# Reading a minibinder's interface with adenine phosphoribosyltransferase

The starting design is a 69-residue minibinder that lays its first strand alongside a strand of its target, adenine phosphoribosyltransferase, pairing with it through backbone hydrogen bonds. Its first helix covers a neighboring proline-rich loop, while its other strands meet both nonpolar and charged surface.

Target sequence: MITLDDFDTFPDFPVPGVLFYDIAPILASPALFRAACDALTPPPGEGVDLIAGVDARGFIFAPVIAQDLGLGMTMVRKKGKMPGELLQADATIEYGSSELTLNPQGIEGKRVLVIDDVLATGGTALAVADLLERAGAASVQFGFLLEIGALPGREVLAGHLVHSALVV

Starting binder sequence: EGDFIILRVKKDYIEDFAKYLGISLEDLLNAKADESYRGYMNARPIYVKYDPEKKTYIVVMREVDDENQ

Predicted complex (target, then binder):
């Protein structure tokens, strides 16, 4: 159960009248970090065979969830960060596009849980789903720490299960 | 690919915050995505919502890519 009240706050930063929310306490507190990881994990009985962490902050939570479930994980990274014969997709984001890559080895037939930090317009998540489906994933579902509810990300991902720890 | 920044900005300070970012108030409130814009925070607004109960704007910003990852 994560809320904006669980963030640390810095009043009048960077300037007067601004309250800055800091995610660091969620990571540093064992209880809050456990709660965030639990909120990203599907209920028992939902089939997941592989965790996919998305560059970069999905990599914080994905290993914990993978270990909790006794699963391995794979990485979705920006172009140029991994060697090998990679699949590539362009993600449409708020101010352009971002090129994402995936090593397709080991994904065929897997039910994949994708872990990332924020669901905004859904462009990154769609590109990740495209990569995984082209690699042969049997299904794709998503876990996000933060969902921006007024943006269309959940609607864009309507063909997939989406778990969000916090909706703002 | 860059972090998200979450802020609350008091209603009476929203114009001052826009000046700090180096953008017009209109561009801030519309969460305008302009690739040439960087602002002093090296981040762009992607979502702005007024909260009448707290008399603040919730502002979500996306940091510009950090090429040293």
């Amino acid at each position: 159960m994560i809320t904006l009240d669980d963030f640390d706050t810095f009043p009048d930063f960077p300037v007067p009248g601004v309250l800055f929310y800091d995610i660091a306490p969620i990571l540093a507190s064992p209880a809050l970090f456990r709660a965030a990881c639990d909120a990203l994990t599907p209920p028992p009985g939902e089939g997941v065979d592989l965790i996919a962490g998305v560059d970069a902050r999905g990599f914080i939570f994905a290993p914990v969830i993978a270990q909790d479930l006794g699963l391995g994980m794979t990485m979705v990274r920006k172009k140029g960060k991994m060697p090998g014969e990679l699949l590539q997709a362009d993600a449409t984001i708020e101010y352009g596009s971002s090129e994402l890559t995936l090593n397709p080895q080991g994904i065929e037939g897997k039910r994949v849980l994708v872990i990332d930090d924020v669901l905004a317009t859904g462009g990154t998540a769609l590109a990740v789903a495209d990569l995984l489906e082209r690699a042969g994933a049997a299904s794709v579902q998503f876990g996000f720490l933060l969902e921006i509810g007024a943006l269309p990300g959940r609607e864009v991902l309507a063909g997939h299960l989406v778990h969000s720890a916090l909706v703002v | 690919e860059g972090d998200f920044i979450i802020l609350r900005v008091k209603k009476d300070y929203i114009e001052d915050f826009a000046k700090y970012l180096g953008i017009s108030l209109e561009d801030l409130l519309n969460a305008k995505a302009d690739e040439s814009y960087r602002g002093y925070m090296n981040a762009r607004p992607i979502y702005v919502k007024y909260d009448p109960e707290k008399k603040t704007y919730i502002v979500v910003m996306r940091e510009v890519d950090d090429e040293n990852q």

All structures and binding outcomes here come from computed models of the complex, not from measurement. Each variant is compared with the baseline, the best design up to that point.

## 1. Position 58

Problem: If the binder carries I to F at position 58, does predicted binding get stronger?

Solution: Yes, much stronger, and this becomes the baseline. On the third strand, I58 has no lasting contact, whereas F58 packs against target L4 and V168. The larger ring probably reaches a nonpolar patch that isoleucine cannot. The binder also shifts, bringing its F4 against target D117 and L145 and giving up contacts with target E94 and Y95.

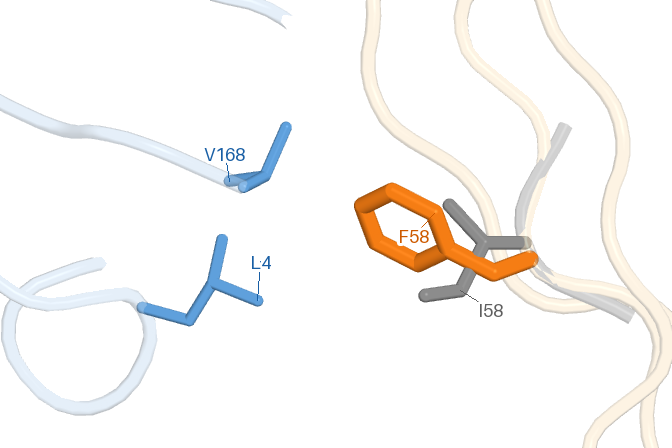
I to F at position 58 beside target L4 and V168, with the old side chain gray, the new one orange and target residues blue. Dashes in these pictures mark polar contacts in a single prediction; some don't hold up in repeat predictions, and the text doesn't count them.

## 2. Positions 3 and 8

Problem: How do D to G at position 3 and R to E at position 8 affect binding?

Solution: Positively, the models predict, and both edits join the baseline. In the opening loop, D3 forms a salt bridge with target R57 but sits near the like-charged target D117; glycine only grazes both. E8 keeps arginine's hydrogen bonds to target L19 and Y21. Binder E63 now pairs with target R57, while binder F4 loses backbone hydrogen bonds. Relief of repulsion may help, but neither edit is tested alone.

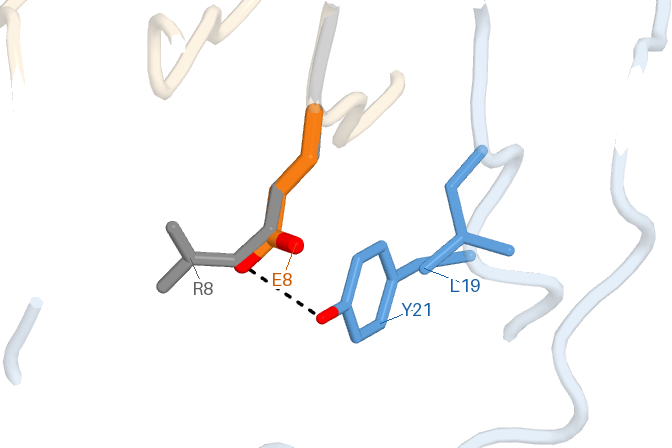
R to E at position 8, with target L19 and Y21.

## 3. Position 20

Problem: Should Y to F at position 20 be considered a downgrade from the baseline?

Solution: No, it is predicted to be a lateral move and is not kept. Either ring rests on target P14 and V15 from the binder's helix, suggesting that the hydroxyl adds little against this nonpolar loop.

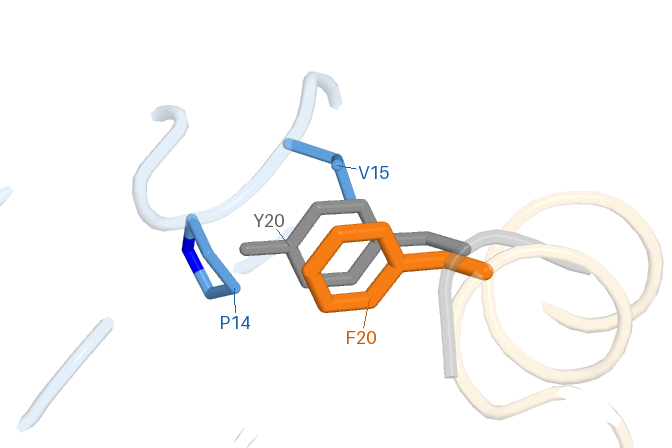
Y to F at position 20, with target P14 and V15.

## 4. Positions 13 and 62

Problem: With Y to F at position 13 and R to Y at position 62, does binding strengthen?

Solution: No, predicted binding stays about the same, and the baseline stands. F13 covers target P16 and G17 as tyrosine does. Where R62 only brushes target V118, Y62 packs against it and target Y95 and hydrogen-bonds to target D117. Binder E63 loses its salt bridge, and the added contacts bring no net benefit.

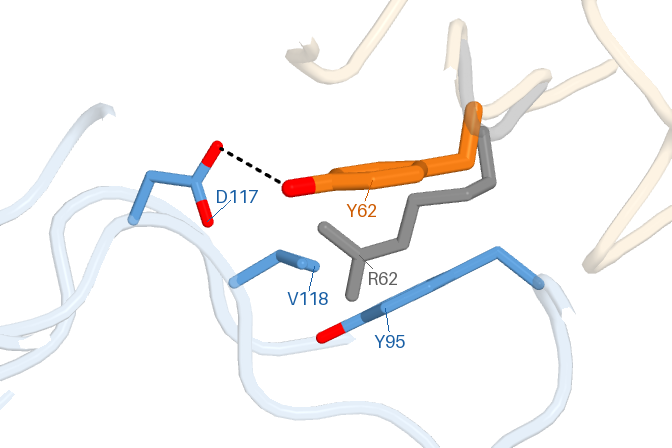
R to Y at position 62, with target Y95, D117 and V118.

## 5. Position 7

Problem: How would you describe the impact of L to M at position 7?

Solution: Negligible in the models, so leucine stays. Both side chains reach from the first strand to target V18 and F20, a surface that seems to accept either of these similarly sized nonpolar groups.

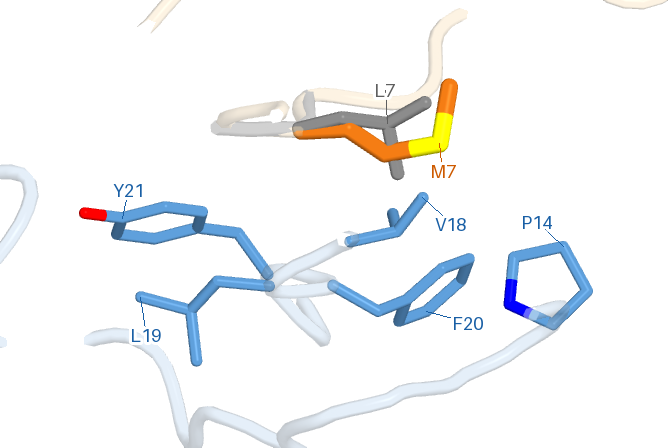
L to M at position 7, with target V18, F20 and their neighbors.

## 6. Positions 1 and 35

Problem: Is the variant with E to S at position 1 and E to P at position 35 a downgrade?

Solution: No, it is essentially level in predicted binding, and neither edit is kept. S1 replaces glutamate's glancing contacts with a hydrogen bond to target D117. Loop residue 35 skims target Y95 either way, though binder A33 and P45 now engage that tyrosine. These additions apparently count for little.

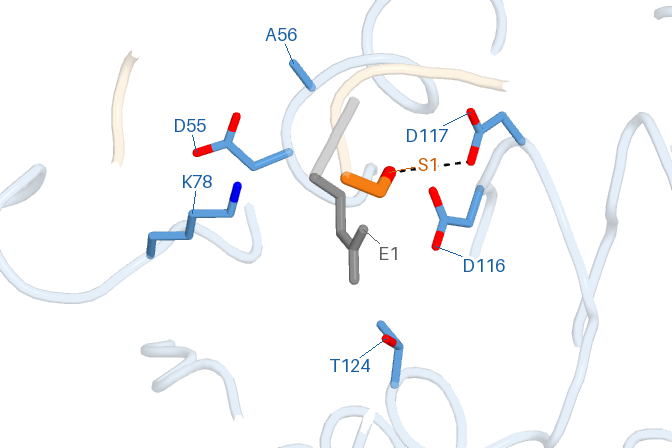
E to S at position 1, with target residues including D55, K78 and D117.

## 7. Positions 8, 10 and 62

Problem: Do E to F at position 8, K to S at position 10 and R to D at position 62 strengthen binding?

Solution: No, predicted binding weakens instead, and the edits are dropped. The backbone pairing survives, but F8 gives up the hydrogen bond to target Y21 and touches target L4, which binder F58 no longer reaches. S10 loses lysine's packing against target G17, and D62 loses arginine's faint contact with target V118. Any of these losses could contribute.

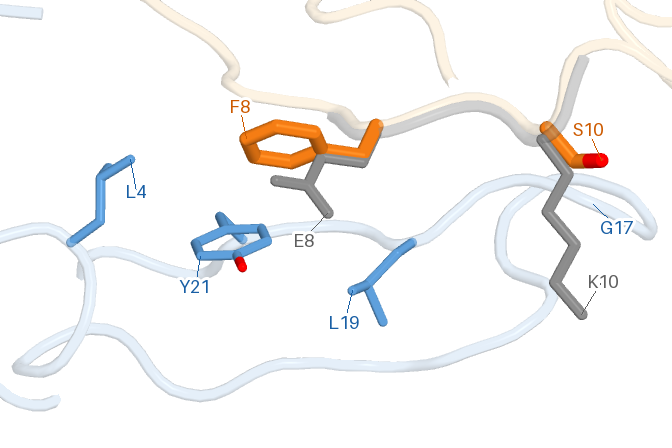
E to F at position 8 and K to S at position 10, with target L4, G17, L19 and Y21.

## 8. Position 62

Problem: What is the impact of R to Y at position 62 alone?

Solution: Most likely negligible, by prediction, so arginine remains. Tyrosine turns a light touch on target V118 into packing and again hydrogen-bonds to target D117. The contacts do not explain why this fuller fit earns nothing.

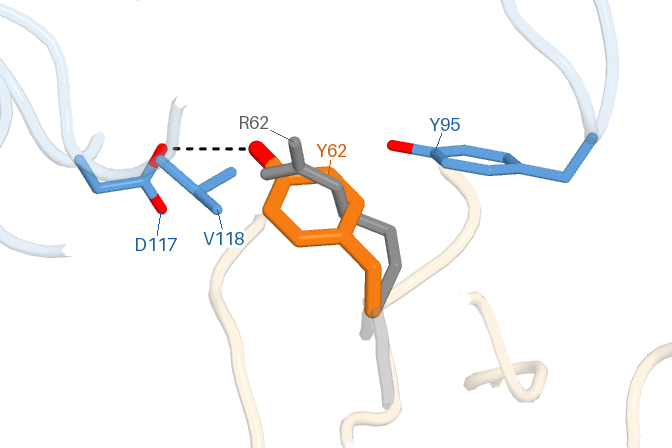
R to Y at position 62, with target Y95, D117 and V118.

## 9. Position 47

Problem: Does Y to F at position 47 count as a step down?

Solution: No, it is a sideways step in the models, leaving the baseline unchanged. Both rings lie against target I148, A150 and L151 from the second strand. These nonpolar side chains presumably have no use for the hydroxyl.

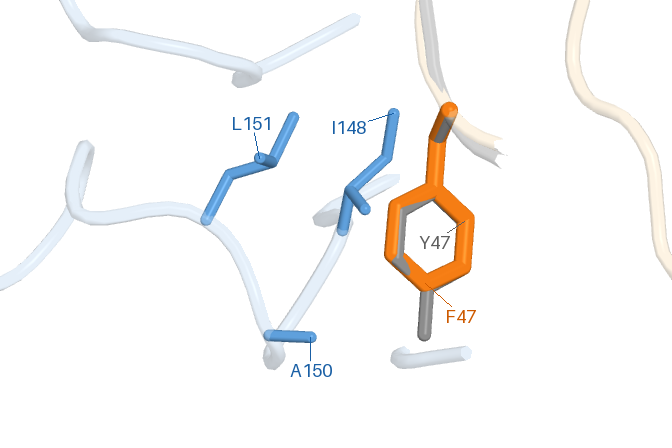
Y to F at position 47, with target I148, A150 and L151.

## 10. Positions 1 and 10

Problem: If the binder carries E to G at position 1 and K to E at position 10, does it bind more strongly?

Solution: No, computed binding is about the same, and neither edit is adopted. G1 trades loose contacts for a backbone hydrogen bond with target D55. E10 keeps lysine's backbone bond and packing with target G17, so the sign of the charge seems unimportant there.

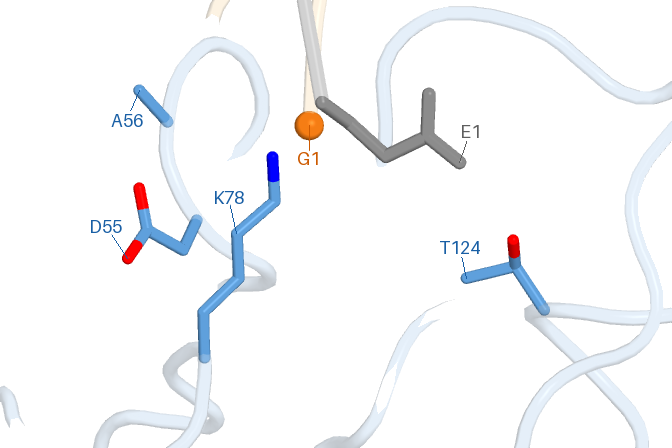
E to G at position 1, with target D55, A56, K78 and T124.

## 11. Positions 3, 62 and 63

Problem: What effect do G to D at position 3, R to E at position 62 and E to R at position 63 have?

Solution: A strongly negative one is predicted, so the baseline holds. D3 puts a carboxylate back near target D117, this time without a compensating salt bridge to target R57. R63 loses glutamate's pairing with that arginine, and E62 loses the light contact with target V118. Poorer charge matching is a plausible cause, though no single edit can be blamed.

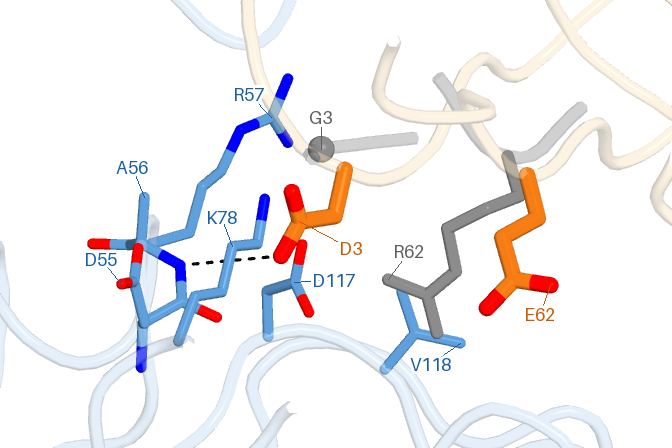
G to D at position 3 and R to E at position 62, with target residues including R57, D117 and V118.

## 12. Positions 20 and 47

Problem: Is combining Y to F at position 20 with Y to F at position 47 a downgrade?

Solution: No, the prediction is another lateral move, and the baseline stays. Binder F20 still covers target P14 and V15, and F47 still meets target I148, A150 and L151. Both hydroxyls appear dispensable at once.

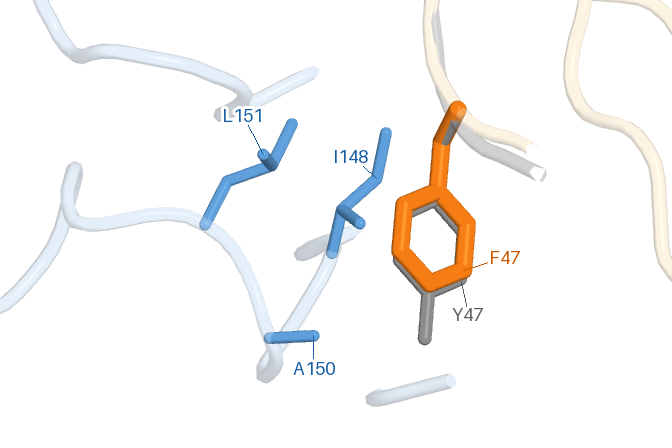
Y to F at position 47, with target I148, A150 and L151.

## 13. Positions 4 and 6

Problem: Does binding get stronger with F to Y at position 4 and I to L at position 6?

Solution: No, it is predicted to weaken greatly, and both edits are discarded. Y4 stays against target D117 but exchanges target L145 and L146 for V118. L6 keeps the backbone bond to target Y21 and most of isoleucine's packing, yet loses target L4. Binder I46 also leaves target I148. This nonpolar surface may be sensitive to an added hydroxyl, altered branching or both.

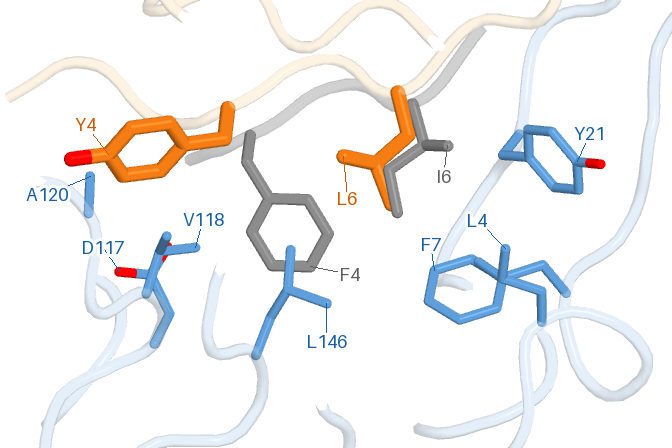
F to Y at position 4 and I to L at position 6, with target residues including L4, Y21, V118 and L146.

## 14. Positions 3, 35 and 58

Problem: How would you describe the impact of G to Q at position 3, E to M at position 35 and F to Y at position 58?

Solution: Strongly negative in the models, so none carries forward. Q3 presses on target R57 more than glycine does, and M35, like glutamate, hardly meets target Y95. Y58 loses the packing against target L4 and V168. A hydroxyl is costly to bury on such a patch, which may explain the decline, but the other edits could share responsibility.

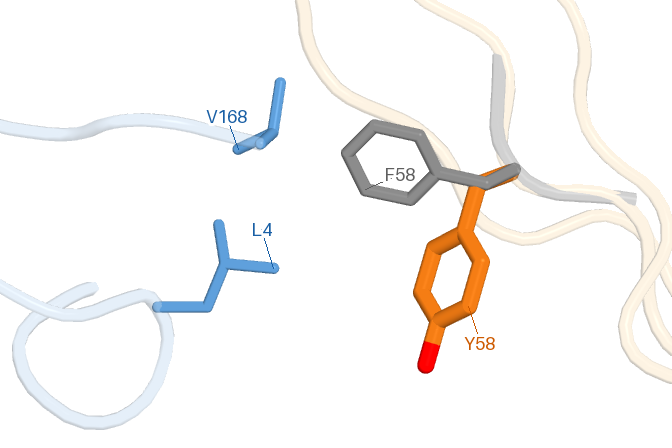
F to Y at position 58, with target L4 and V168.

## 15. Position 1

Problem: Should E to G at position 1 alone be considered a downgrade?

Solution: No, modelled binding is essentially level, and the baseline is retained. Glycine replaces glutamate's marginal contacts with backbone hydrogen bonds to target D55 and A56. At a chain end, such bonds may merely repay the cost of lost flexibility.

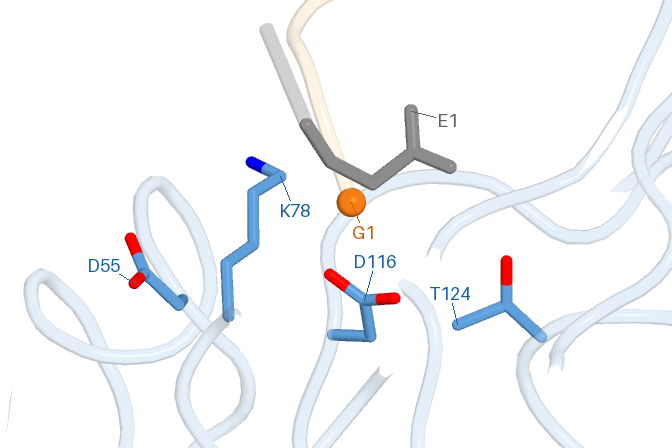
E to G at position 1, with target D55, K78, D116 and T124.

## 16. Positions 1, 20 and 40

Problem: With E to G at position 1, Y to F at position 20 and Y to W at position 40, does binding get stronger?

Solution: Yes, predicted binding strengthens, and all three enter the baseline. G1 has no stable contact here, and binder F20 stays on target P14 and V15. Unlike Y40, which makes no consistent contact, the larger W40 reaches from its loop to target P14 and F20. Binder M41 leaves target P14, and binder E63 loses its salt bridge. The first two edits are each neutral alone, which points toward tryptophan, although a joint effect remains possible.

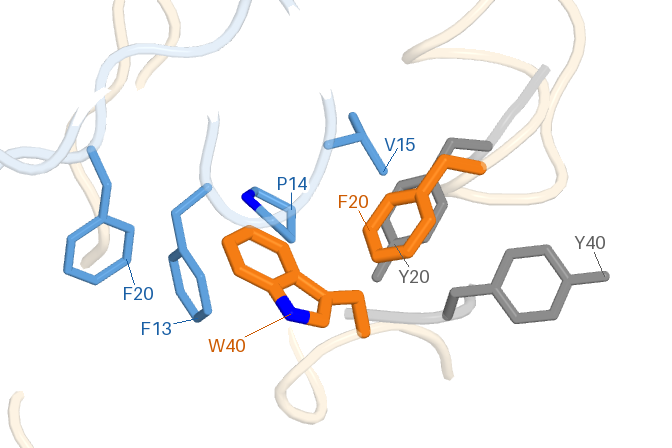
Y to F at position 20 and Y to W at position 40, with target F13, P14, V15 and F20.

## 17. Position 52

Problem: What is the impact of P to E at position 52?

Solution: It is expected to be negligible, and proline stays. Neither residue makes lasting contact from this loop, so the new charge probably goes unnoticed by the target.

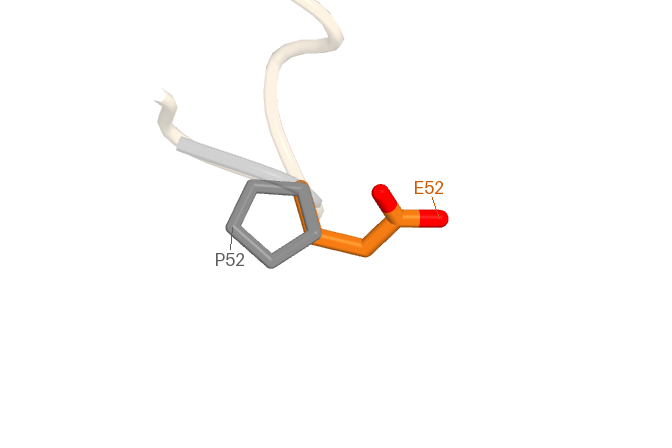
P to E at position 52, with no target residue near enough to show.

## What the predictions favor

The best design overall is variant 16, with a confidently modelled interface and far better predicted binding than the start. It carries G1, G3, E8, F20, W40 and F58.

Final binder sequence: GGGFIILEVKKDYIEDFAKFLGISLEDLLNAKADESYRGWMNARPIYVKYDPEKKTYFVVMREVDDENQ

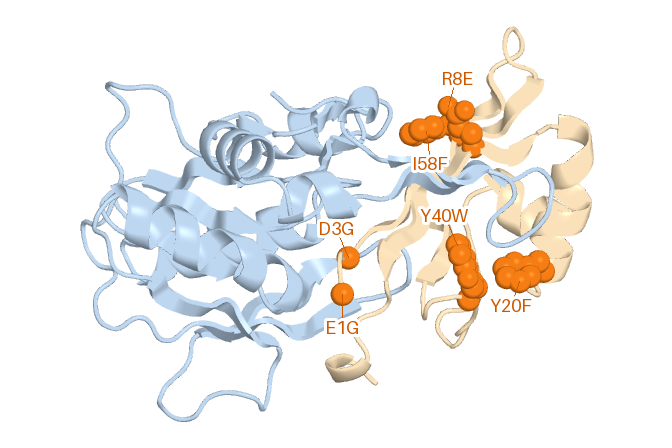
The final complex, with the target pale blue, the binder pale orange and side chains that differ from the start as orange spheres.

The predictions favor a paired strand surrounded by well-fitted nonpolar side chains. Binder positions 6, 8 and 10 make backbone bonds to target Y21, L19 and G17. Binder F4 and I6 cover the surface around target F7 and L146, while I5, L7 and V9 cover the patch formed by target V18 and F20, with methionine also tolerated at position 7.

Aromatic rings extend this core. The models favor phenylalanine at binder position 58 against target L4 and V168 and, less certainly, tryptophan at 40 against target P14 and F20. Binder positions 13, 20 and 47 accept tyrosine or phenylalanine. Glycine suits position 3, glutamate at 8 preserves the hydrogen bond to target Y21, and the edits at 1 and 52 matter little alone.

The changes to avoid all come from combined edits, so each is a caution: hydroxyls on binder rings 4 and 58, leucine at 6, aspartate at 3 near target D117, charge reversals at 62 and 63, and loss of the side-chain contacts at 8 and 10. Extra hydrogen bonds at the edge of the interface do not by themselves improve predicted binding.